Side-chain choices for a nanobody against a bacterial VCBS repeat-containing protein

The target is a bacterial VCBS repeat-containing protein, or possibly one domain of it. The site consists mostly of loops, several rich in acidic residues, together with parts of nearby strands.

Target sequence: MEPVQLPSNLQPVEPLTTGDLNEDGLPEHLSLINHQASIYANENLVWQSPPEWNVTQAAFTDLNHDGLLEATLLVWREFHPWPVDAWLPHGGRIASFHDAQNQSCHIILIGWNHGAYRELWAGSALADPIITFTAADLDGDGMQELATLEGSYTTHGSGIAHALKIWRWNFFGFNAVSSIEGSFHQMALSKSSEGSLFVLTP

Starting nanobody (VHH, 116 residues): EVQLVESGGGLVQAGGSLRLSCAASGSTVSDNRAGWYRQAPGKQRVVVASISEKGTTHYSNSVKGRFTISRDNAKNTVYLQMNSLKPEDTAVYYCWLGDGSFRPYWGQGTQVTVSS

In silico complex, binder last:
């Protein structure tokens, strides 16, 4: 009896970088060059990340489940404690969520809102920085989940991840709904011939 | 202050229909994304349906073909028509509205109970 194997016909699913974000019937295009994310409409630049952000990954997704695509950005930027916590002796609830160069890791959603591309939502500094993410409808309910490989601030969110997490939007941000501890080098989104989506950690 | 008031819930037999309403004040439904979520006992809140600024609709797989989201701009109200109801549709239903701010609003919810 041979071991049970993954379906032989799994195909990689690439991140989406083209799509209609503002419902004008024409696709916008997402680029990530030199850690700067840009959105183009009809070859015209319509939004660009601030120069103080170090964007390490970007893709069009619908992670907030509003039926429209947004640009989901993985962002490193200067850490700021919550203002209410700044006076605490230990720096407050997120005081350690940064690297040695005071840079913290965030997920930020950029989308069309009232005639412009705007920050729809920005997460607080993450407790564990994200090495890489993907977004897909992993449980078949028609709504995308966020899958992340988590690293460490001591390595600037690089190298081997110690966890794979699945997150779901809760109207204020993301709640972790699944977590697997381990040693993960990379993550890939794949699709079966029947259309089921799988997150692989080769 | 944006306020959303859901109504139209109740007890209905399987196979029946209900129409939920979400009356908005302090903002308009015509210029905004809107939608419905539900929370069954002991479960997390999940998306049911949404409607974009331009009227494009999106549904979760569990309700597609049975539920229809719409809005009436003159009444500043979002609707959810629920047909062919199943016991699995039993939940508190919440509407939400994104009014140009970076945070959605939602109401207190309305109970829908579908008996077998």
């Amino acid at each position: 009896m041979e071991p049970v194997q993954l379906p032989s016909n799994l195909q990689p699913v690439e991140p989406l970088t083209t799509g209609d974000l503002n419902e004008d019937g024409l696709p916008e295009h997402l680029s990530l060059i030199n850690h700067q994310a840009s959105i183009y409409a009809n070859e015209n630049l319509v939004w660009q990340s601030p120069p103080e952000w170090n964007v390490t990954q970007a893709a069009f997704t619908d992670l907030n489940h509003d039926g429209l695509l947004e640009a989901t950005l993985l962002v490193w930027r200067e850490f700021h404690p919550w203002p209410v916590d700044a006076w605490l002796p230990h720096g407050g609830r997120i005081a350690s969520f940064h690297d040695a160069q005071n840079q913290s890791c965030h997920i930020i959603l950029i989308g069309w809102n009232h005639g412009a591309y705007r920050e729809l939502w920005a997460g607080s500094a993450l407790a564990d920085p994200i090495i890489t993410f993907t977004a897909a409808d992993l449980d078949g309910d028609g709504m995308q989940e966020l899958a992340t490989l988590e690293g460490s601030y001591t390595t600037h969110g690089s190298g081997i991840a110690h966890a794979l997490k699945i997150w779901r939007w809760n109207f204020f941000g993301f709640n972790a709904v699944s977590s697997i501890e381990g040693s993960f080098h990379q993550m890939a989104l794949s699709k079966s011939s029947e259309g089921s989506l799988f997150v692989l950690t080769p | 202050e944006v306020q959303l008031v859901e109504s139209g819930g109740g007890l209905v037999q399987a196979g029946g229909s209900l129409r939920l309403s979400c009356a908005a004040s302090g903002s308009t439904v015509s210029d905004n994304r809107a939608g419905w979520y539900r929370q069954a006992p002991g479960k997390q809140r999940v998306v049911v349906a949404s409607i974009s600024e331009k009227g494009t609709t999106h549904y979760s797989n569990s309700v597609k073909g049975r539920f229809t989201i719409s809005r009436d701009n003159a009444k500043n109200t979002v609707y959810l028509q629920m047909n062919s109801l199943k016991p699995e549709d039993t939940a508190v239903y919440y509407c939400w509205l994104g009014d140009g701010s970076f945070r959605p609003y939602w109401g207190q919810g309305t109970q829908v109970t579908v008996s077998s």

Numbering runs sequentially along each chain and follows no antibody scheme. All structures and changes in binding are computed, and none is confirmed by experiment. Each round makes mutations in the template, the best binder so far.

Problem: In round 1, what happens when R33Y/S50K alters CDR1 and CDR2?

Solution: The pair is predicted to be very harmful. Binder R33 forms salt bridges with target D66 and E70, rests against D66 and L68, and hydrogen-bonds to the W112 backbone. Binder S50 hydrogen-bonds to the backbone of target D66. The variant cannot be placed reliably, so its contacts are unknown. Tyrosine removes a positive charge and lysine may crowd the loop, but either could be responsible.

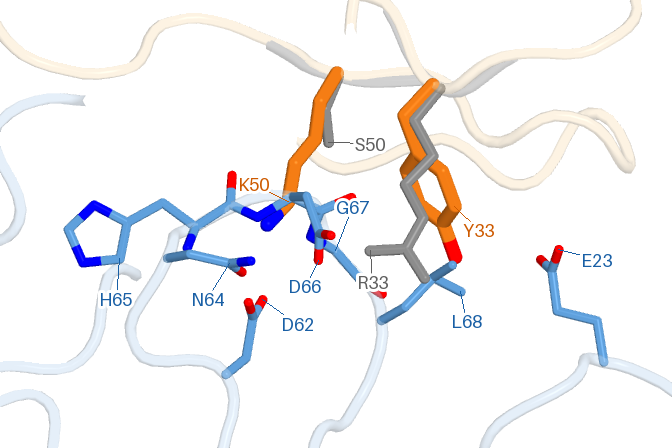
R33Y/S50K is overlaid on the template's pose near target E23, D66 and L68, with old side chains gray, new ones orange and target residues blue. Dashes in these pictures mark polar contacts in a single prediction; the text counts only contacts that most of the models share.

Problem: Round 2 tries S52D/R103Y, in CDR2 and CDR3. How does it fare?

Solution: It underperforms badly in silico. Binder S52 hydrogen-bonds to target E23 and touches L68, while binder R103 has no lasting contact. No dependable complex emerges. Aspartate beside the acidic target E23 may be repelled, although the two mutations are not separated.

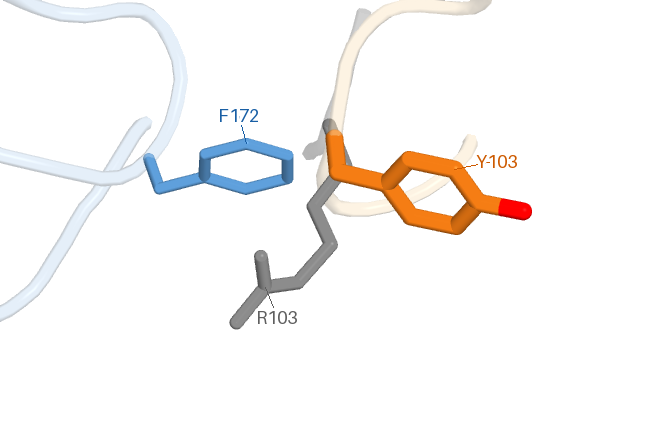
R103Y is overlaid on the template's pose near target F172.

Problem: What does R33M/G100L, in CDR1 and CDR3, do in round 3?

Solution: It is predicted to be severely damaging. Methionine cannot make the salt bridges of binder R33, and leucine adds bulk where the backbone of binder G100 hydrogen-bonds to target N113 and H114. With the new arrangement uncertain, both are possible causes.

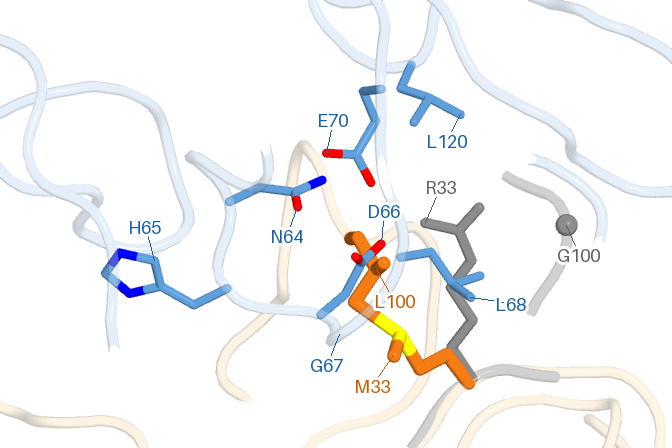
R33M/G100L is superimposed on the template's pose beside target D66, L68, E70 and L120.

Problem: Round 4 makes F102L in CDR3. What follows?

Solution: The mutation is predicted to be harmless, without a gain, so the template stays. Leucine keeps the ring's contacts with target E119 and L120 and adds N113, suggesting that a nonpolar side chain serves here without being aromatic. A hydrogen bond to target H114 also passes from binder N32 to the backbone of binder D31.

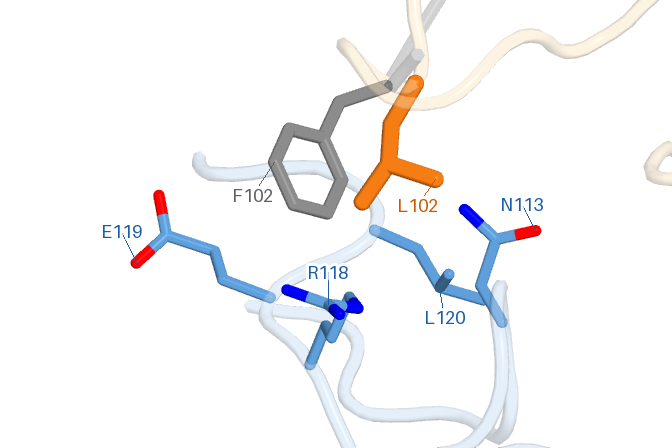
F102L is shown with target N113, R118, E119 and L120.

Problem: How does R33M/F102Y compare with the template in round 5?

Solution: It underperforms in silico, with no trustworthy placement. The charge that pairs with target D66 and E70 is gone, and the ring that lies against target E119 and L120 acquires a hydroxyl. R33M is shared with round 3, making it the likelier cause, though it is not tested alone.

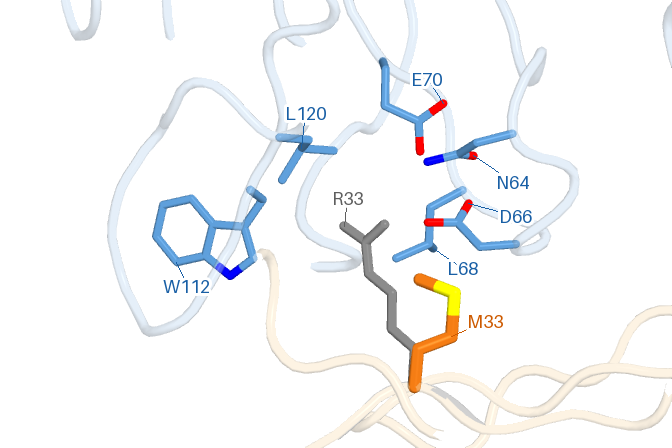
R33M is overlaid on the template's pose near target D66, L68, E70 and W112.

Problem: Round 6 pairs CDR1 and CDR3 mutations in R33Y/S101A. What is the result?

Solution: The pair is predicted to be very harmful, and its contacts cannot be assigned. Binder S101 only grazes target N113, so alanine appears to give up little. Suspicion again falls on removing arginine from beside the target's acidic loop.

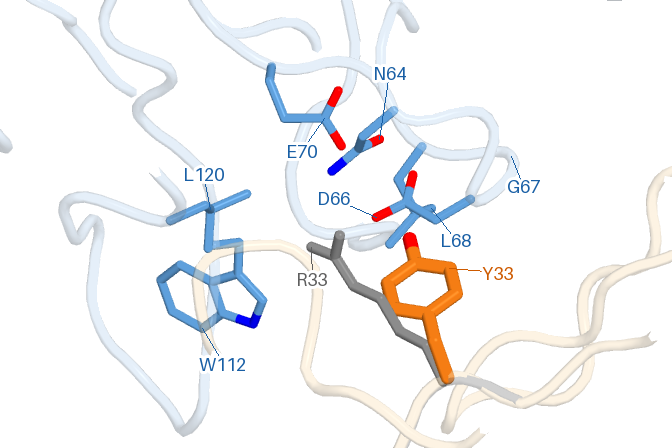
R33Y is superimposed on the template's pose beside target D66, L68, E70 and W112.

Problem: What does S52K do on its own in round 7?

Solution: It is predicted to be severely damaging. Lysine might seem a natural partner for target E23, yet no convincing complex results. The original serine also lies against target L68, so a charged group may be costly in this partly nonpolar spot.

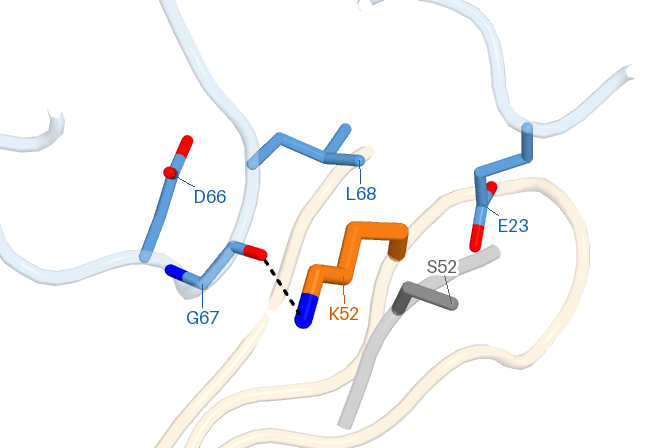
S52K is shown with target E23, D66, G67 and L68.

Problem: Round 8 introduces R33K/G100R. How does the design respond?

Solution: The pair is predicted to be tolerated, and the template is unchanged. The binder shifts, and its K33 touches target D66 and bonds to that residue's backbone, but makes no salt bridge. Binder R100 now supplies the bridges to target D66 and E70 and the bond to the W112 backbone. This suggests that an arginine can serve the acidic patch from either CDR.

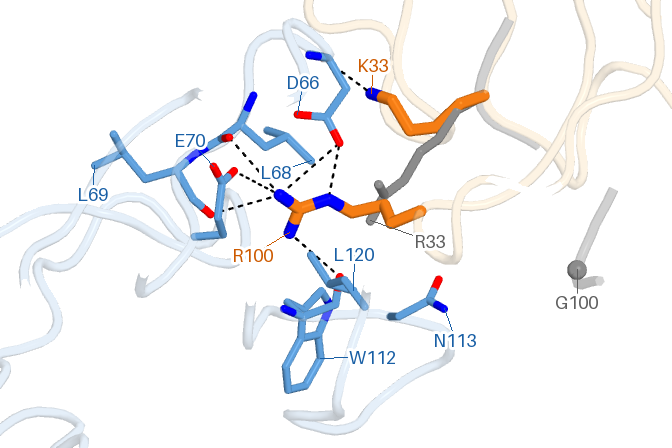
R33K/G100R is shown near target D66, E70 and W112, with the old binder overlaid on the new pose.

Problem: In round 9, what comes of R33E/H58Y, in CDR1 and CDR2?

Solution: It underperforms by a wide margin in silico and has no reliable placement. Glutamate puts a negative charge where arginine pairs with target D66 and E70, so repulsion is plausible. The effect of enlarging binder H58, which rests on target G67, cannot be separated out.

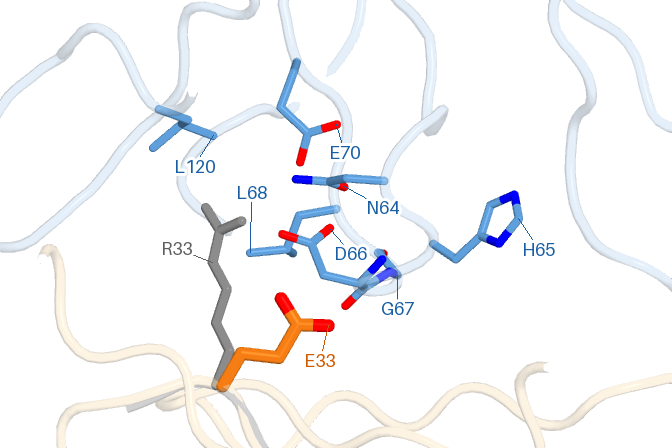
R33E is overlaid on the template's pose near target D66, G67, L68 and E70.

Problem: Round 10 places an aromatic ring in CDR2 with S52F. What happens?

Solution: The mutation is predicted to be harmless, but is not carried forward. Serine's hydrogen bond to target E23 gives way to ring contacts with target E23, D66, G67 and L68. The binder shifts, gaining some hydrogen bonds elsewhere and losing others. New packing may offset the lost bond, and size alone seems unable to explain round 7.

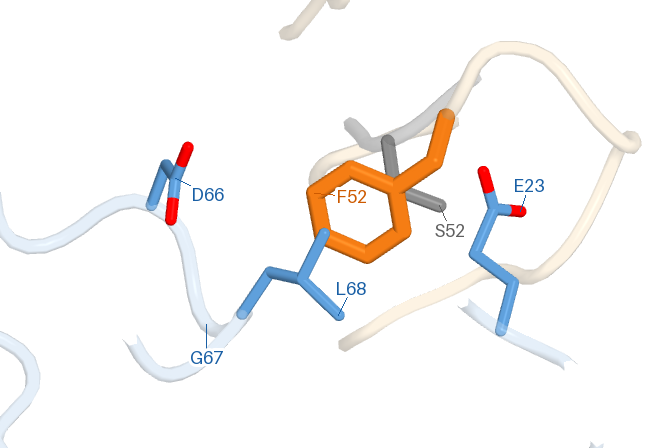
S52F is shown with target E23, D66, G67 and L68.

Problem: How does R33L/D99S, in CDR1 and CDR3, fare in round 11?

Solution: It is predicted to be very harmful, and its geometry is unresolved. Binder D99 only brushes target H114, whereas binder R33 is closely engaged. Leucine could suit target L68 but offers no charge to D66 or E70, which is probably the larger loss.

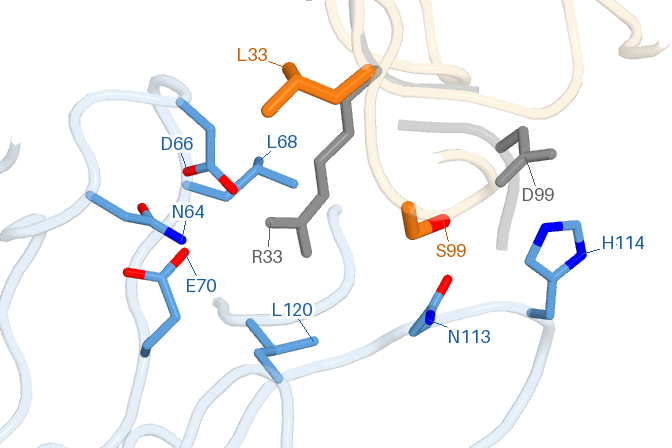
R33L/D99S is superimposed on the template's pose beside target D66, L68, E70 and H114.

Problem: Round 12 alters CDR2 with S52N/K54F. What is the effect?

Solution: The variant underperforms badly in silico. Binder S52 bonds to target E23, and binder K54 to the backbones of target N22 and E23. Phenylalanine's side chain cannot donate such bonds, and asparagine has a different reach from serine. Without a dependable structure, neither can be singled out.

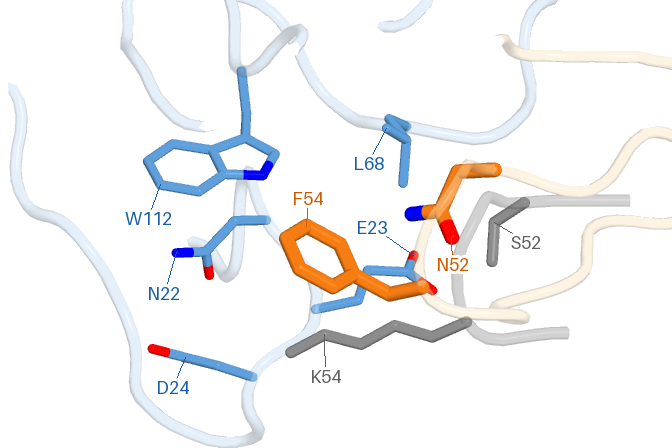
S52N/K54F is shown with target N22, E23, D24 and L68.

Problem: What does G98R, in CDR3, do in round 13?

Solution: It is predicted to be helpful, and the variant becomes the template. Glycine has no consistent contact, and arginine only skims target N113, H114 and L120. Some contacts elsewhere even lapse, including that of binder F102 with target L120. The contacts do not explain the gain.

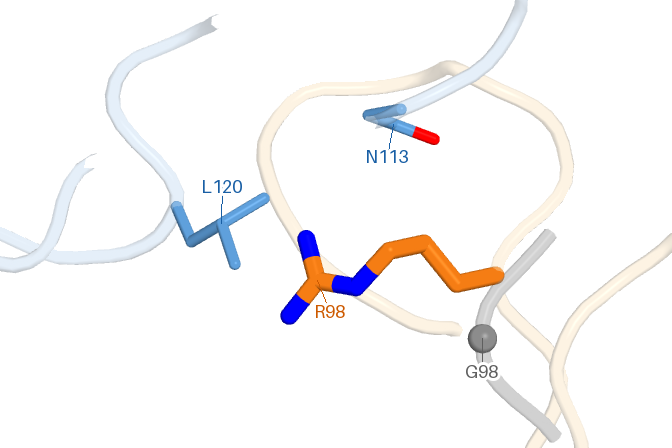
G98R is shown with target N113 and L120.

Problem: Round 14 makes the conservative CDR2 pair K54R/T56S. How does it compare?

Solution: It outperforms the template in silico, and both mutations are carried forward. As before, binder position 54 bonds to the backbone of target E23, and position 56 also bonds to E23. Elsewhere, binder R98 gains a hydrogen bond to the target F171 backbone and binder D31 a backbone bond to target H114, while binder G100 loses its bond to H114. The benefit may come from this wider adjustment and cannot be assigned to either mutation.

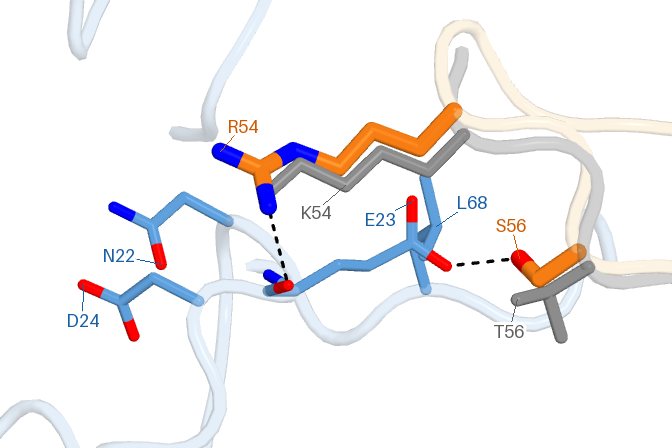
K54R/T56S is shown with target N22, E23, D24 and L68.

Problem: In round 15, what follows from R54T/G100E?

Solution: The pair is predicted to be tolerated, leaving the template as it is. Threonine, like arginine, touches and hydrogen-bonds to target E23. Glutamate keeps glycine's backbone bond to target N113 and leans on H114. In this setting, binder position 54 appears able to do without a positive charge.

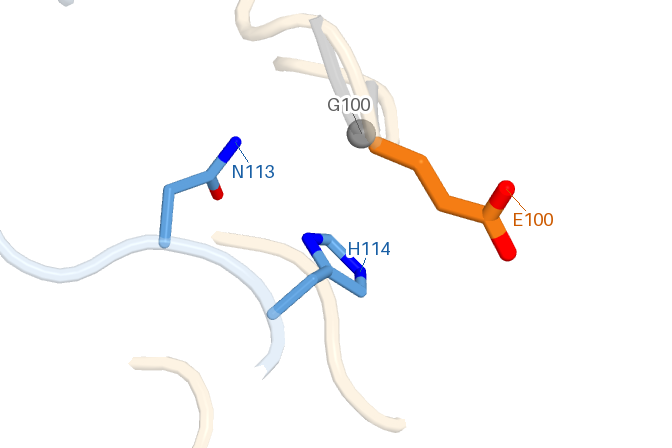
G100E is shown with target N113 and H114.

Problem: Round 16 tries D31T/R54T, in CDR1 and CDR2. What happens?

Solution: It is predicted to be severely damaging, with no credible placement. In the template, binder D31 bonds to target H114 through its backbone, and binder R54 engages target E23. Round 15 accepts R54T, which points toward D31T or the combination. Threonine could make the same backbone bond, so the contacts leave the loss unexplained.

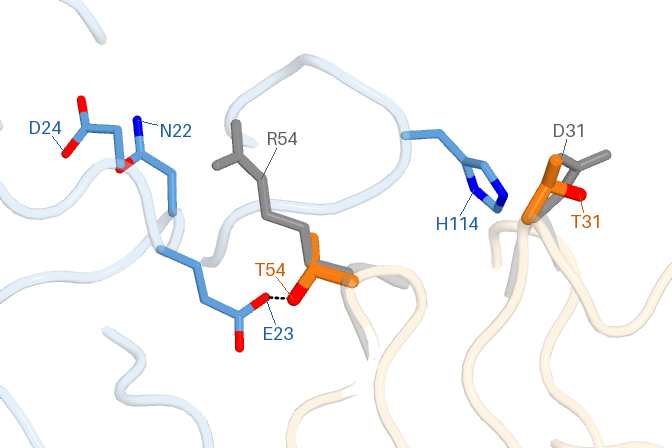
D31T/R54T is shown with target N22, E23, D24 and H114.

Problem: How does N32D/R54K, in the same loops, fare in round 17?

Solution: It is predicted to be advantageous and becomes the template. Aspartate keeps asparagine's hydrogen bond to target H114, and its charge may suit histidine better. Lysine keeps the bond to the target E23 backbone and adds one to that of N22, while binder R98 settles against target F171. Either mutation, or both, may contribute.

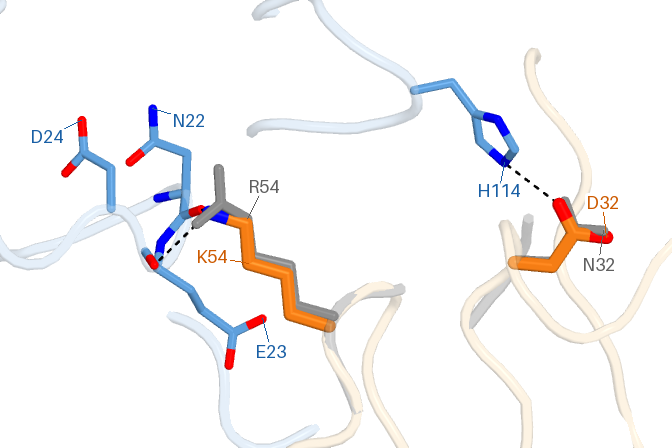
N32D/R54K is shown with target N22, E23, D24 and H114.

Problem: Round 18 makes G100F in CDR3. What is the result?

Solution: It is predicted to be harmless, but is not adopted. The backbone bond to target N113 survives, the one to target R118 disappears, and the ring meets target H114. The exchange appears roughly even.

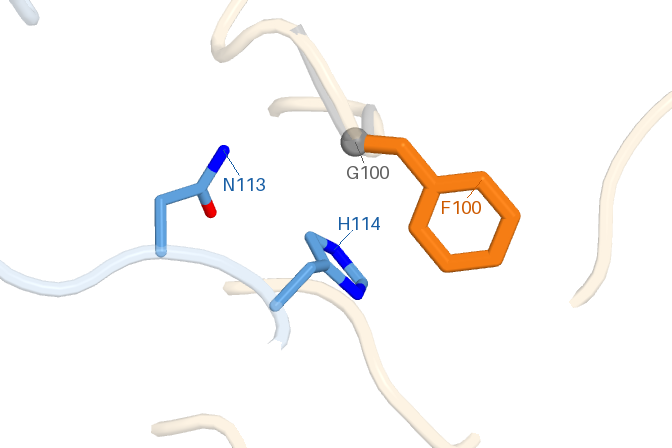
G100F is shown with target N113 and H114.

The best design is the round 17 template, which differs from the start by N32D/T56S/G98R, since position 54 returns to lysine. It far outperforms the start in silico, and its interface is modelled with moderate confidence.

Final sequence: EVQLVESGGGLVQAGGSLRLSCAASGSTVSDDRAGWYRQAPGKQRVVVASISEKGSTHYSNSVKGRFTISRDNAKNTVYLQMNSLKPEDTAVYYCWLRDGSFRPYWGQGTQVTVSS

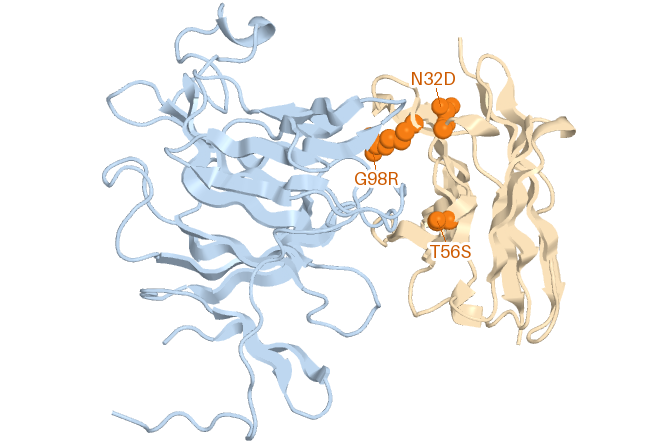
The whole final complex shows the target in pale blue and the binder in pale orange, with the N32D/T56S/G98R side chains as orange spheres.

The predictions favor, above all, an arginine facing the acidic loop around target D66. Binder R33 normally supplies it, and every variant replacing R33 underperforms, always alongside a second mutation, unless R100 takes over. Around target E23, they favor hydrogen-bond donors in binder S52, K54 and S56, although phenylalanine is accepted at 52. Near target H114 they favor aspartates at binder 31 and 32, on evidence from paired mutations.

On the rest of the modelled interface, arginine is preferred to glycine at binder 98, where it joins binder Y37, W96 and W106 around target F171 and F172. Binder 102 takes phenylalanine or leucine against target L120, and binder 100 accepts several larger side chains. The predictions argue against leaving the acidic loop without its arginine and against lysine at binder 52. Less certainly, they also discourage aspartate or asparagine at 52, lysine at 50, phenylalanine at 54 and threonine at 31.